The target is a MaoC-like domain-containing protein from a Chloroflexota bacterium.

Target sequence: MEKVIFEEVATGQPLPLLSFHLSRDDVISFHHTVGNRRHDFVSPVMVLAIAMSKMTEVMPLPFSTLHVGQQLAWYSPVLIDDHLNGQFILRNRRHSENSIFHYFDLEISKSGKLIADGKITLQTEA

Starting nanobody, numbered sequentially along the chain: QVQLQESGGGSVQAGGSLTLSCAASGYTYGVYVTGWFRQAPGKENEGVAAIITFSGGATYADSVKGRFTISRDNAKDTVYLRMNSLKPEDTAIYYCASWNFVFGGDGGKRYWGQGTQVTVSS

Predicted structure:
């Protein structure tokens, strides 16, 4: 798989299209890990967490990286065993003191239909 | 308040193995990353390995790939670093750290353990 070098991503550059599957086991494991006992449903947080996990597989992050902000809108529910695509696009980098803030757009789709979009903010050391 | 306790450090000869443990308590709702960092005398702190506890997704520094393995036991809230084929260059204080991966509601704060010494003699 092609790897993207985080520091070389240009403003406006889309990352490789991500593909992921929301298995029943993943749903159960996620809810157990976050200390909540719920029935088999797919939460928006789980979808975001998987999308970000998949992003780090194609674009390894510096160990200093922190997830410091998010804003997402959800248009359709996600079901167990759905197959989704995720697209991250770097929109901006801002330097502040000893930190760099990286602003990504994220779009999540199922079979070509948009189901969520929004913004993710990461912080690294300058 | 998240608290981390490392264990498993010690002295070994080059080519030996050690397994470090990082036991956690006080996690709040969220998806956490736990990682290992090391600092050798006179050097900067460097990341060694990290794992997303929910998914098991792991990342390694190039210097340890193929030799170190990070894993987790979520029932015990413990993350392990199995270190094989140790070299004198791996000598350092190893710190575990944990932070909220998705819900950075604590401002992305990173929590640290006290450190455990690993010494590899030639």
């Amino acid at each position: 798989m092609e790897k993207v070098i985080f520091e070389e991503v240009a403003t406006g550059q889309p990352l490789p299209l991500l593909s992921f599957h929301l298995s029943r086991d993943d749903v159960i494991s996620f809810h157990h890990t976050v200390g909540n006992r719920r029935h088999d449903f797919v939460s928006p947080v789980m979808v975001l967490a998987i999308a970000m996990s998949k992003m780090t597989e194609v674009m390894p992050l510096p160990f200093s990286t922190l997830h410091v902000g998010q804003q997402l809108a959800w248009y359709s529910p996600v079901l167990i065993d759905d197959h989704l695509n995720g697209q991250f696009i770097l929109r901006n980098r801002r330097h502040s003191e000893n930190s760099i803030f990286h602003y990504f757009d994220l779009e999540i789709s199922k079979s070509g239909k948009l189901i969520a979009d929004g913004k993710i903010t990461l912080q690294t050391e300058a | 308040q998240v608290q981390l306790q490392e264990s498993g450090g010690g002295s070994v000869q080059a080519g030996g193995s050690l397994t470090l443990s990082c036991a956690a308590s006080g996690y709040t709702y969220g998806v956490y990353v736990t990682g290992w960092f090391r600092q050798a005398p006179g050097k900067e702190n460097e990341g060694v390995a990290a794992i997303i506890t929910f998914s098991g997704g792991a990342t390694y520094a190039d210097s340890v790939k193929g030799r170190f393995t990070i894993s987790r036991d979520n029932a015990k809230d413990t993350v392990y670093l199995r270190m094989n084929s140790l070299k004198p260059e791996d000598t350092a204080i190893y710190y575990c750290a944990s932070w909220n991966f998705v819900f950075g509601g604590d401002g992305g704060k990173r929590y640290w353990g006290q450190g455990t010494q690993v010494t590899v003699s030639s």

Every structure and binding outcome here comes from computation, not from experiment.

## Mutant 1: F101W and F103W

Two phenylalanines in the binder's CDR3 become tryptophan. Phe101 lies against the target's Met52 and Ser53 and makes a backbone hydrogen bond to His67, while Phe103 only grazes the target's Gln70.

The pair comes out far behind the starting design in the prediction. The mutant has no reliable docked position. Tryptophan's double ring may be too bulky, though either replacement could be responsible.

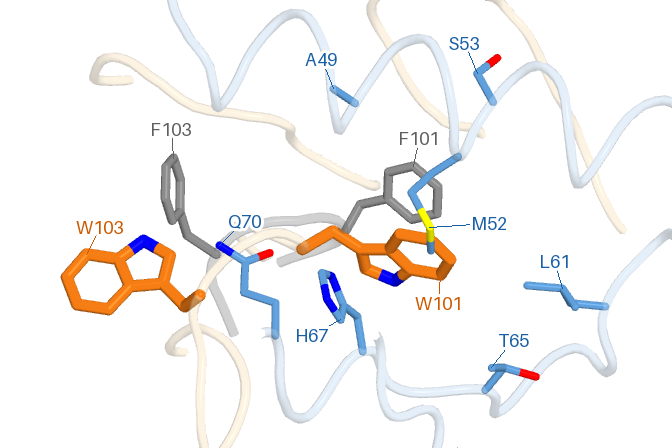
F101W and F103W near the target's Met52, Ser53, His67 and Gln70, with old side chains in gray, new ones in orange and target residues in blue. These views use one predicted model apiece and draw its polar contacts as dashes; the text goes by what most predictions agree on, which may be fewer bonds.

## Mutant 2: S55D and F101K

The binder's Ser55, in CDR2, hydrogen-bonds to the target's Ser53. It becomes aspartate, while Phe101, which rests on the target's Met52 and Ser53, becomes lysine.

A much weaker binder is expected, and no convincing complex emerges. Both replacements add charge to the interface. Shedding water from a charged group is costly without a good partner, which could apply at either position.

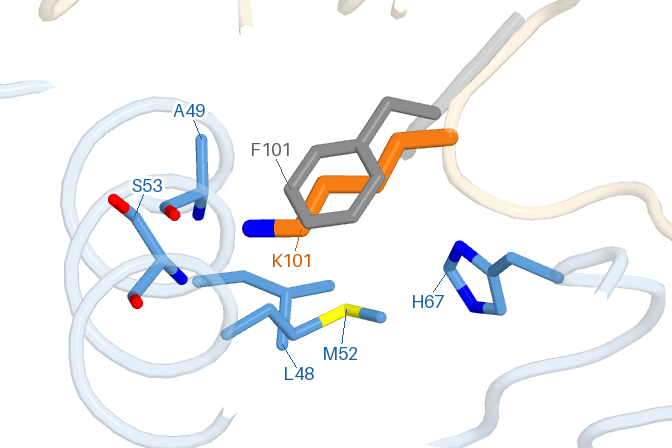
F101K, overlaid on the starting pose, with the target's Leu48, Ala49, Met52, Ser53 and His67.

## Mutant 3: R110L

Arg110, in the binder's CDR3, hydrogen-bonds to the target backbone at Phe63 and Thr65 and leans on Ser64, all in one loop. Here it becomes leucine.

The replacement is predicted to be very damaging, leaving the binder's placement uncertain. Leucine's side chain cannot donate hydrogen bonds, so the likely cost is the lost grip on the loop's carbonyl oxygens.

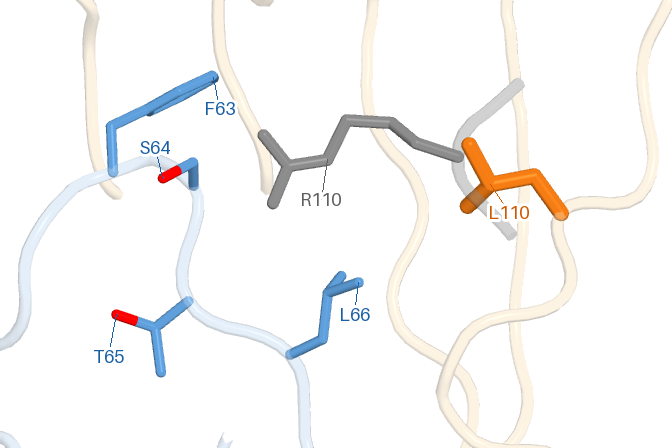
R110L beside the target's Phe63, Ser64, Thr65 and Leu66.

## Mutant 4: R110I

Isoleucine now replaces the same binder arginine, which reaches the target backbone at Phe63 and Thr65.

This is a large predicted loss, with no dependable pose. Isoleucine branches differently from leucine but is equally nonpolar, suggesting that hydrophobic packing is a poor substitute for these hydrogen bonds.

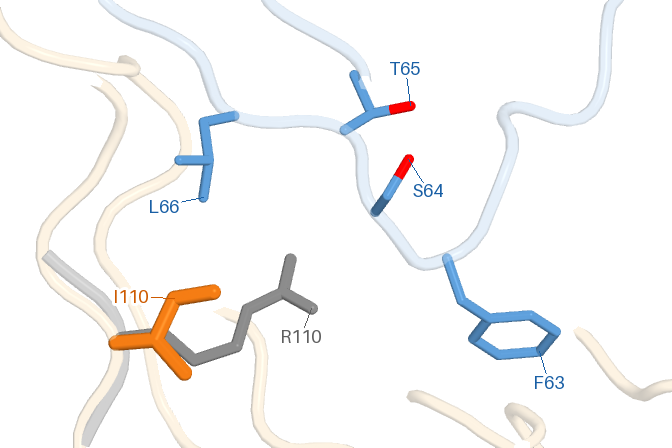
R110I, superimposed on the starting pose, with target residues Phe63 through Leu66.

## Mutant 5: V102S

The binder's Val102, in CDR3, nestles against Val45, Leu48 and Ala49 on a target helix. It is replaced by serine.

The change is predicted to diminish binding sharply, and the docking becomes unresolved. Those three target side chains are all hydrocarbon. Serine probably covers them less well while bringing a hydroxyl that none of them can satisfy.

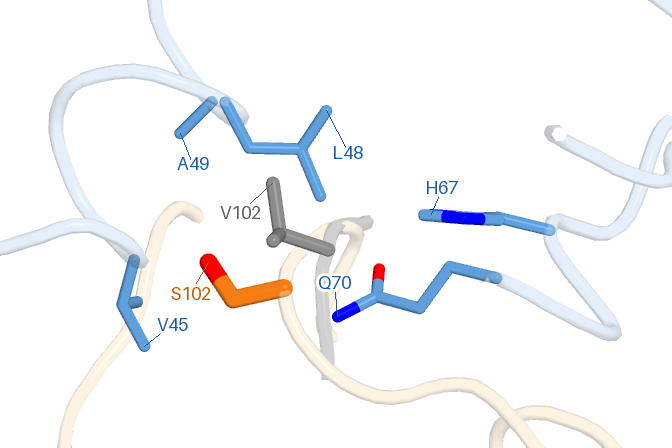
V102S with the target's Val45, Leu48, Ala49, His67 and Gln70.

## Mutant 6: G30P

Gly30, in the binder's CDR1, makes only glancing contact with the target's Val34. Proline takes its place.

The mutant falls far behind in the prediction and has no well-defined binding mode. So slight a contact does not explain this. Proline restricts the backbone, however, and may displace the binder's neighboring Tyr29 and Val31, which together cover the target's Val34, Phe30 and Ala49.

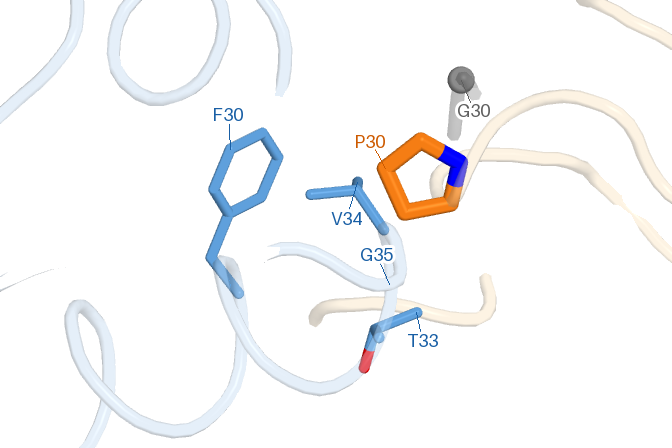
G30P, placed on the starting pose, near the target's Phe30, Thr33 and Val34.

## Mutant 7: F101N and G104I

The binder's Phe101 trades the ring that meets the target's Met52 and Ser53 for asparagine's small amide. Gly104, a CDR3 residue with no consistent target contact, becomes isoleucine.

Together they are predicted to be highly damaging, and no trustworthy interface remains to inspect. Asparagine may be too polar beside the methionine, or losing glycine may prevent a bend in CDR3. This mutant cannot separate the two possibilities.

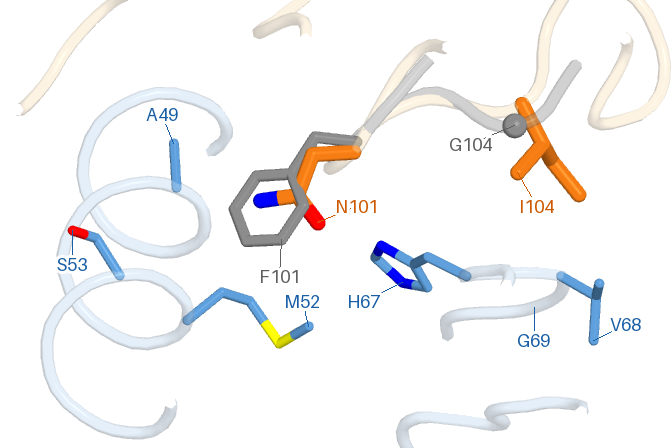
F101N and G104I with the target's Met52, Ser53, His67, Val68 and Gly69.

## Mutant 8: F54W and R110I

Phe54, in the binder's CDR2, sits among the target's helical residues Phe30, Thr33, Ala49 and Ile50. It becomes tryptophan, and isoleucine again replaces Arg110 at the target's Phe63 loop.

The result is expected to be a far weaker binder, without a settled orientation. R110I does comparable harm by itself, so we learn little about whether tryptophan fits at position 54.

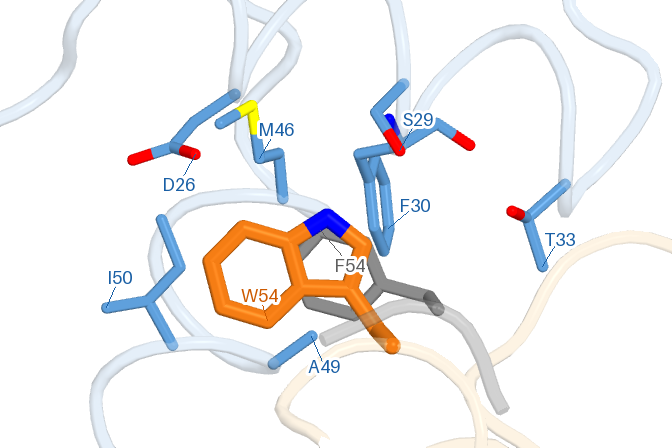
F54W among the target's Phe30, Thr33, Met46, Ala49 and Ile50.

## Mutant 9: I52H and F103W

The binder's Ile52, in CDR2, rests on the target's Ser53 and becomes histidine. Phe103, at the fringe of the target's Gln70, becomes tryptophan.

The predicted loss is large, and the mutant cannot be placed with confidence. A flat, polar imidazole may fit poorly in isoleucine's space. F103W is also shared with mutant 1, making it a suspect, but neither mutant isolates it.

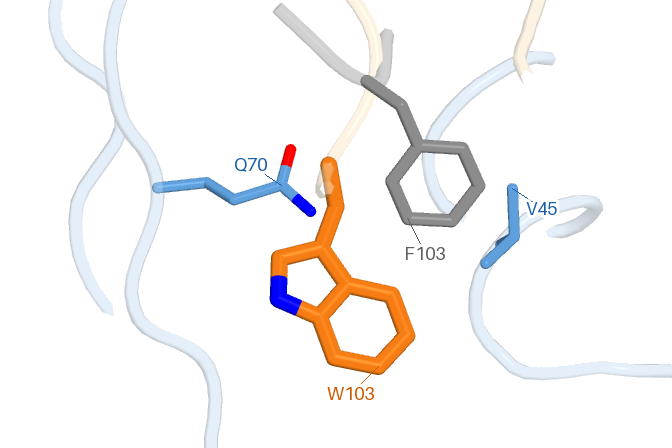
F103W, laid onto the starting pose, beside the target's Val45 and Gln70.

## Mutant 10: F101I

This time the binder's Phe101 changes alone, to isoleucine. The original residue contacts the target's Met52 and Ser53, with its backbone bonded to His67.

The mutant comes out well behind in the prediction, by a large margin and with no credible docking. Being hydrophobic is apparently not enough. Isoleucine branches at the beta carbon, right beside the main chain, and might crowd the site or disturb that backbone bond.

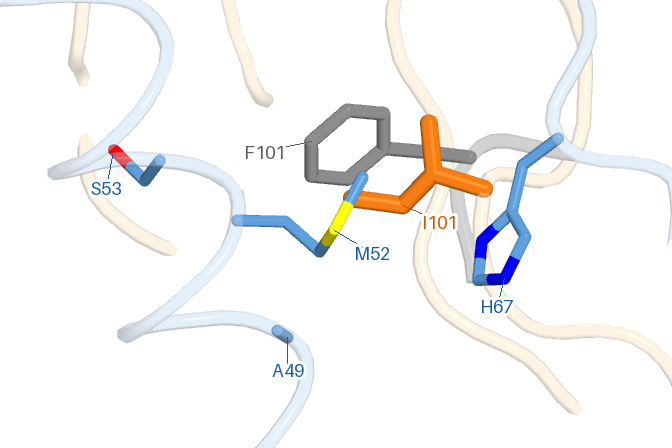
F101I with the target's Ala49, Met52, Ser53 and His67.

## Mutant 11: R110N

Asparagine replaces the binder's Arg110, the hydrogen-bond partner of the target's Phe63 and Thr65 backbone.

Binding is predicted to diminish greatly, and the arrangement of the complex is left unclear. Asparagine can donate hydrogen bonds, but it is short and uncharged. Taken with leucine and isoleucine, this suggests that the loop calls for arginine's long reach and multiple donors.

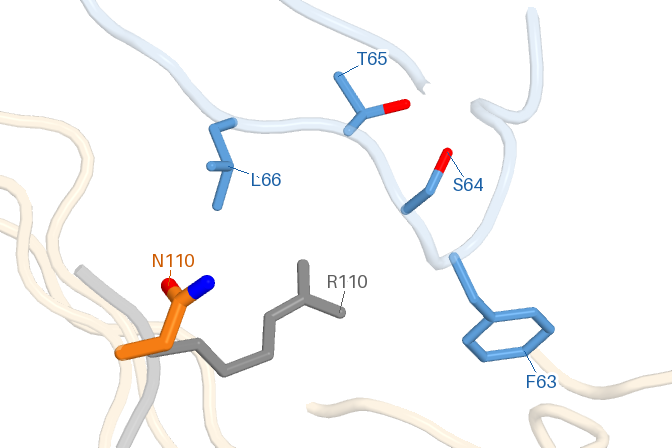
R110N, overlaid on the starting pose, next to target residues Phe63 through Leu66.

## Mutant 12: G57T

Gly57, in the binder's CDR2, has no side chain and makes no lasting contact with the target. It becomes threonine.

The replacement is predicted to boost binding, and this mutant becomes the current lead. The binder's Thr57 hydrogen-bonds to the target's Ser53 and Glu57, and its Val102 gains contact with the target's Met52. A small hydroxyl-bearing residue likely suits this polar stretch of helix, adding bonds without giving up an existing contact.

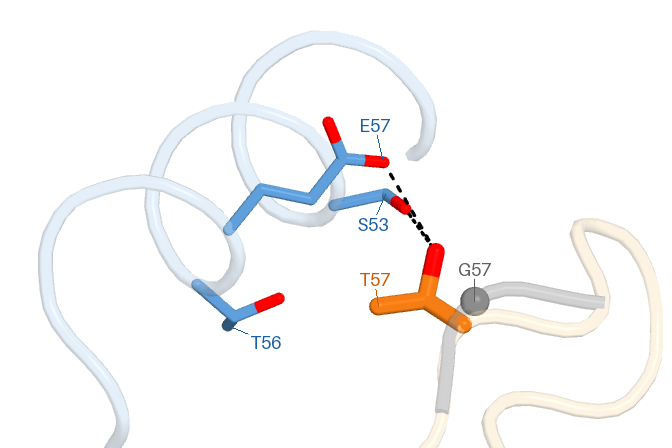
G57T facing the target's Ser53, Thr56 and Glu57.

## Mutant 13: F101L

In the current lead, the binder's Phe101 touches the target's Met52, Ser53 and Thr56 and keeps its backbone bond to His67. Leucine replaces it.

This mutant comes out ahead in the prediction, so the current lead now carries G57T and F101L. Leu101 retains the Met52 contact and the His67 bond but gives up Ser53 and Thr56. The binder's Phe103 also gains a backbone hydrogen bond to the target's Gln70.

Leucine branches farther from the main chain than isoleucine and is smaller than phenylalanine, which may let CDR3 settle against the target strand. Isoleucine was tried without Thr57, though, so the comparison is imperfect.

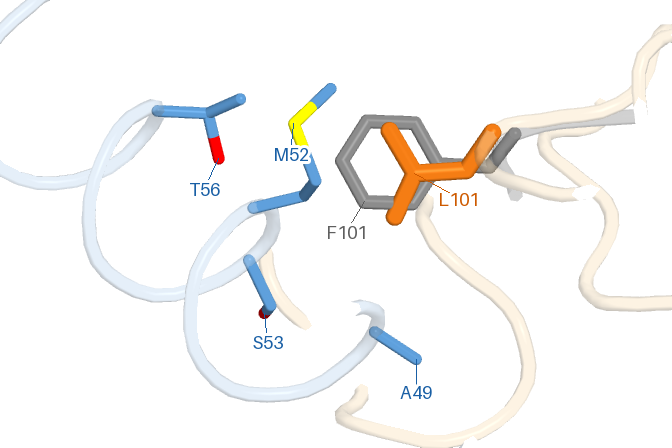
F101L with the target's Ala49, Met52, Ser53 and Thr56.

## Mutant 14: Y29F and F54L

The binder's Tyr29, in CDR1, lies on the target's Val34 and Val45 and loses its hydroxyl to become phenylalanine. Phe54, surrounded by the target's Phe30, Thr33, Ala49, Ile50 and Ser53, becomes leucine.

A large loss is predicted relative to the current lead, and the pose is no longer reliable. Leucine may underfill the broad site that the ring occupies, but the missing tyrosine hydroxyl could matter too.

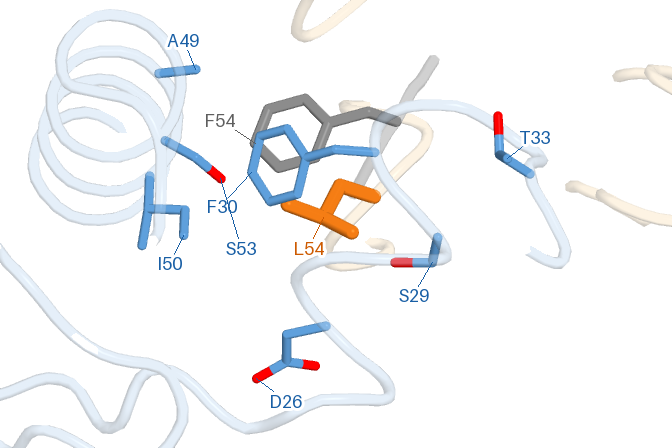
F54L among the target's Phe30, Thr33, Ala49, Ile50 and Ser53.

## Mutant 15: F103H

The binder's Phe103 now both rests against the target's Gln70 and hydrogen-bonds to it through the backbone. It becomes histidine.

The mutant is expected to be a much weaker binder than the current lead. His103 keeps the backbone bond but loses the packing, and the binder's Phe54 loses contact with the target's Thr33. The smaller, more polar ring may seat less well in this setting, although these modest changes hardly explain so large a drop.

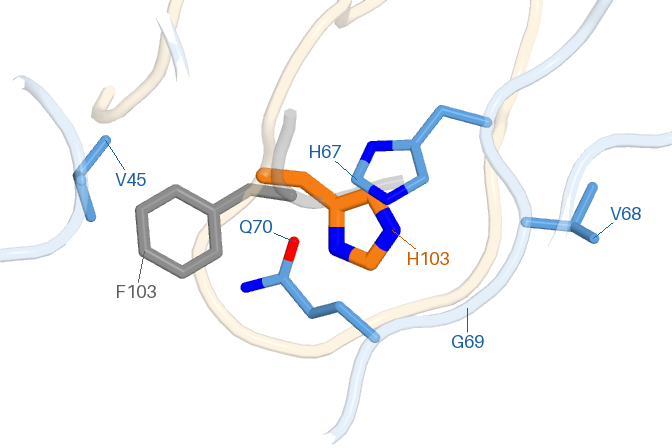
F103H near the target's Val45, His67 and Gln70.

## Mutant 16: A50L and F103W

Ala50, in the binder's CDR2, touches the target's Phe63 and grows to leucine. Phe103 becomes tryptophan at its contact with the target's Gln70.

The combination is predicted to be severely damaging. Leu50 still meets Phe63 and Trp103 still meets Gln70, but the latter's backbone bond moves to the target's His67. Meanwhile, the binder's Phe54 loses the target's Thr33, Ala49 and Ser53. Extra bulk at either position may shift the nanobody and partly unseat Phe54.

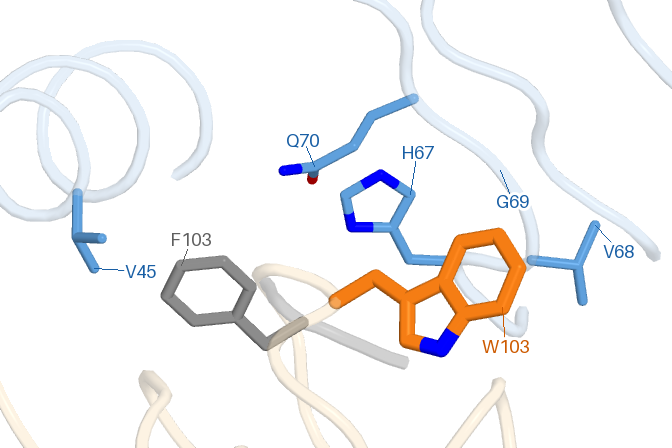
F103W with the target's Val45, His67, Val68, Gly69 and Gln70.

## Mutant 17: V33T and F103H

Val33, in the binder's CDR1, has no persistent target contact and becomes the similarly shaped but polar threonine. Histidine again replaces Phe103, the partner of the target's Gln70.

The pair is predicted to be advantageous and is carried forward. His103 keeps the backbone bond to Gln70 and now packs against the target's His67, while the binder's Tyr29 loses the target's Val34.

Only V33T distinguishes this from mutant 15, so it accounts for the reversal, yet Thr33 makes no steady target contact either. It may act indirectly by adjusting the binder's loops. Its effect without His103 is unknown.

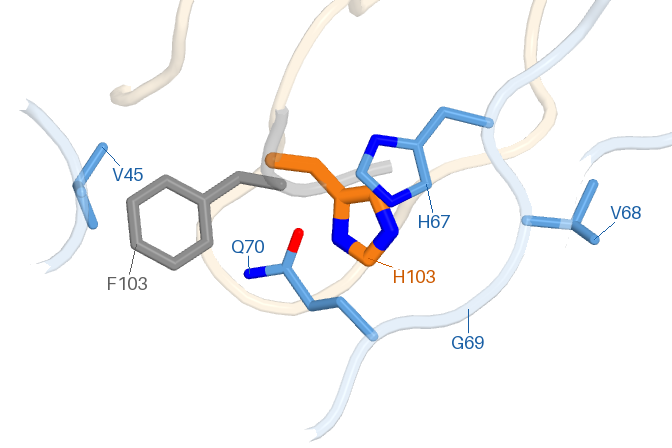
F103H with the target's Val45 and the strand from His67 to Gln70.

## What the predictions favor

Mutant 17 is the best design overall. With V33T, G57T, F101L and F103H, it is predicted to bind far better than the starting nanobody, in a confidently modelled pose.

Final sequence: QVQLQESGGGSVQAGGSLTLSCAASGYTYGVYTTGWFRQAPGKENEGVAAIITFSGTATYADSVKGRFTISRDNAKDTVYLRMNSLKPEDTAIYYCASWNLVHGGDGGKRYWGQGTQVTVSS

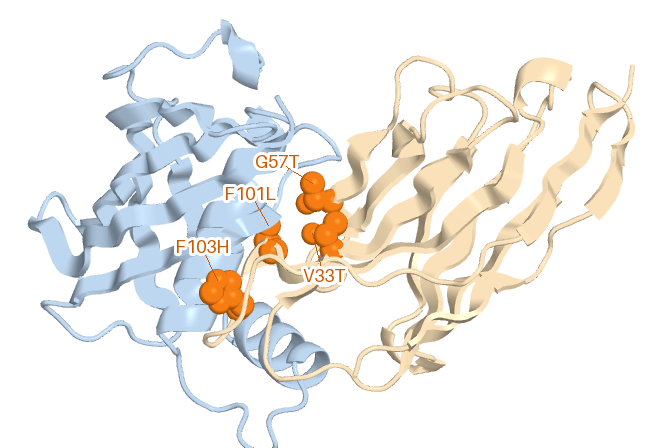
The final complex, with the target in pale blue, the binder in pale orange and side chains that differ from the start as orange spheres.

On the target's helices, the predictions favor well-fitted nonpolar side chains: the binder's Phe54 in the site around Phe30 and Ile50, Val102 on Leu48 and Ala49, and Leu101 on Met52. Small hydroxyl-bearing residues suit the adjacent polar patch, where the binder's Ser55 and Thr57 bond to the target's Ser53, and Thr57 also reaches Glu57.

Along the target's loop and strand, backbone hydrogen bonds appear central. The binder's Arg110 holds the main chain from Phe63 to Thr65, Leu101 and Gly108 bond to His67, and His103 bonds to Gln70. Alongside them, the binder's Phe37 and Ala50 cover the target's Phe63, and Trp99 covers Leu66.

In the binder, the predictions disfavor shorter substitutes for Arg110, serine at 102, isoleucine at 101, proline at 30, and histidine at 103 without Thr33. Added bulk or charge also fares poorly, though that evidence comes only from paired replacements.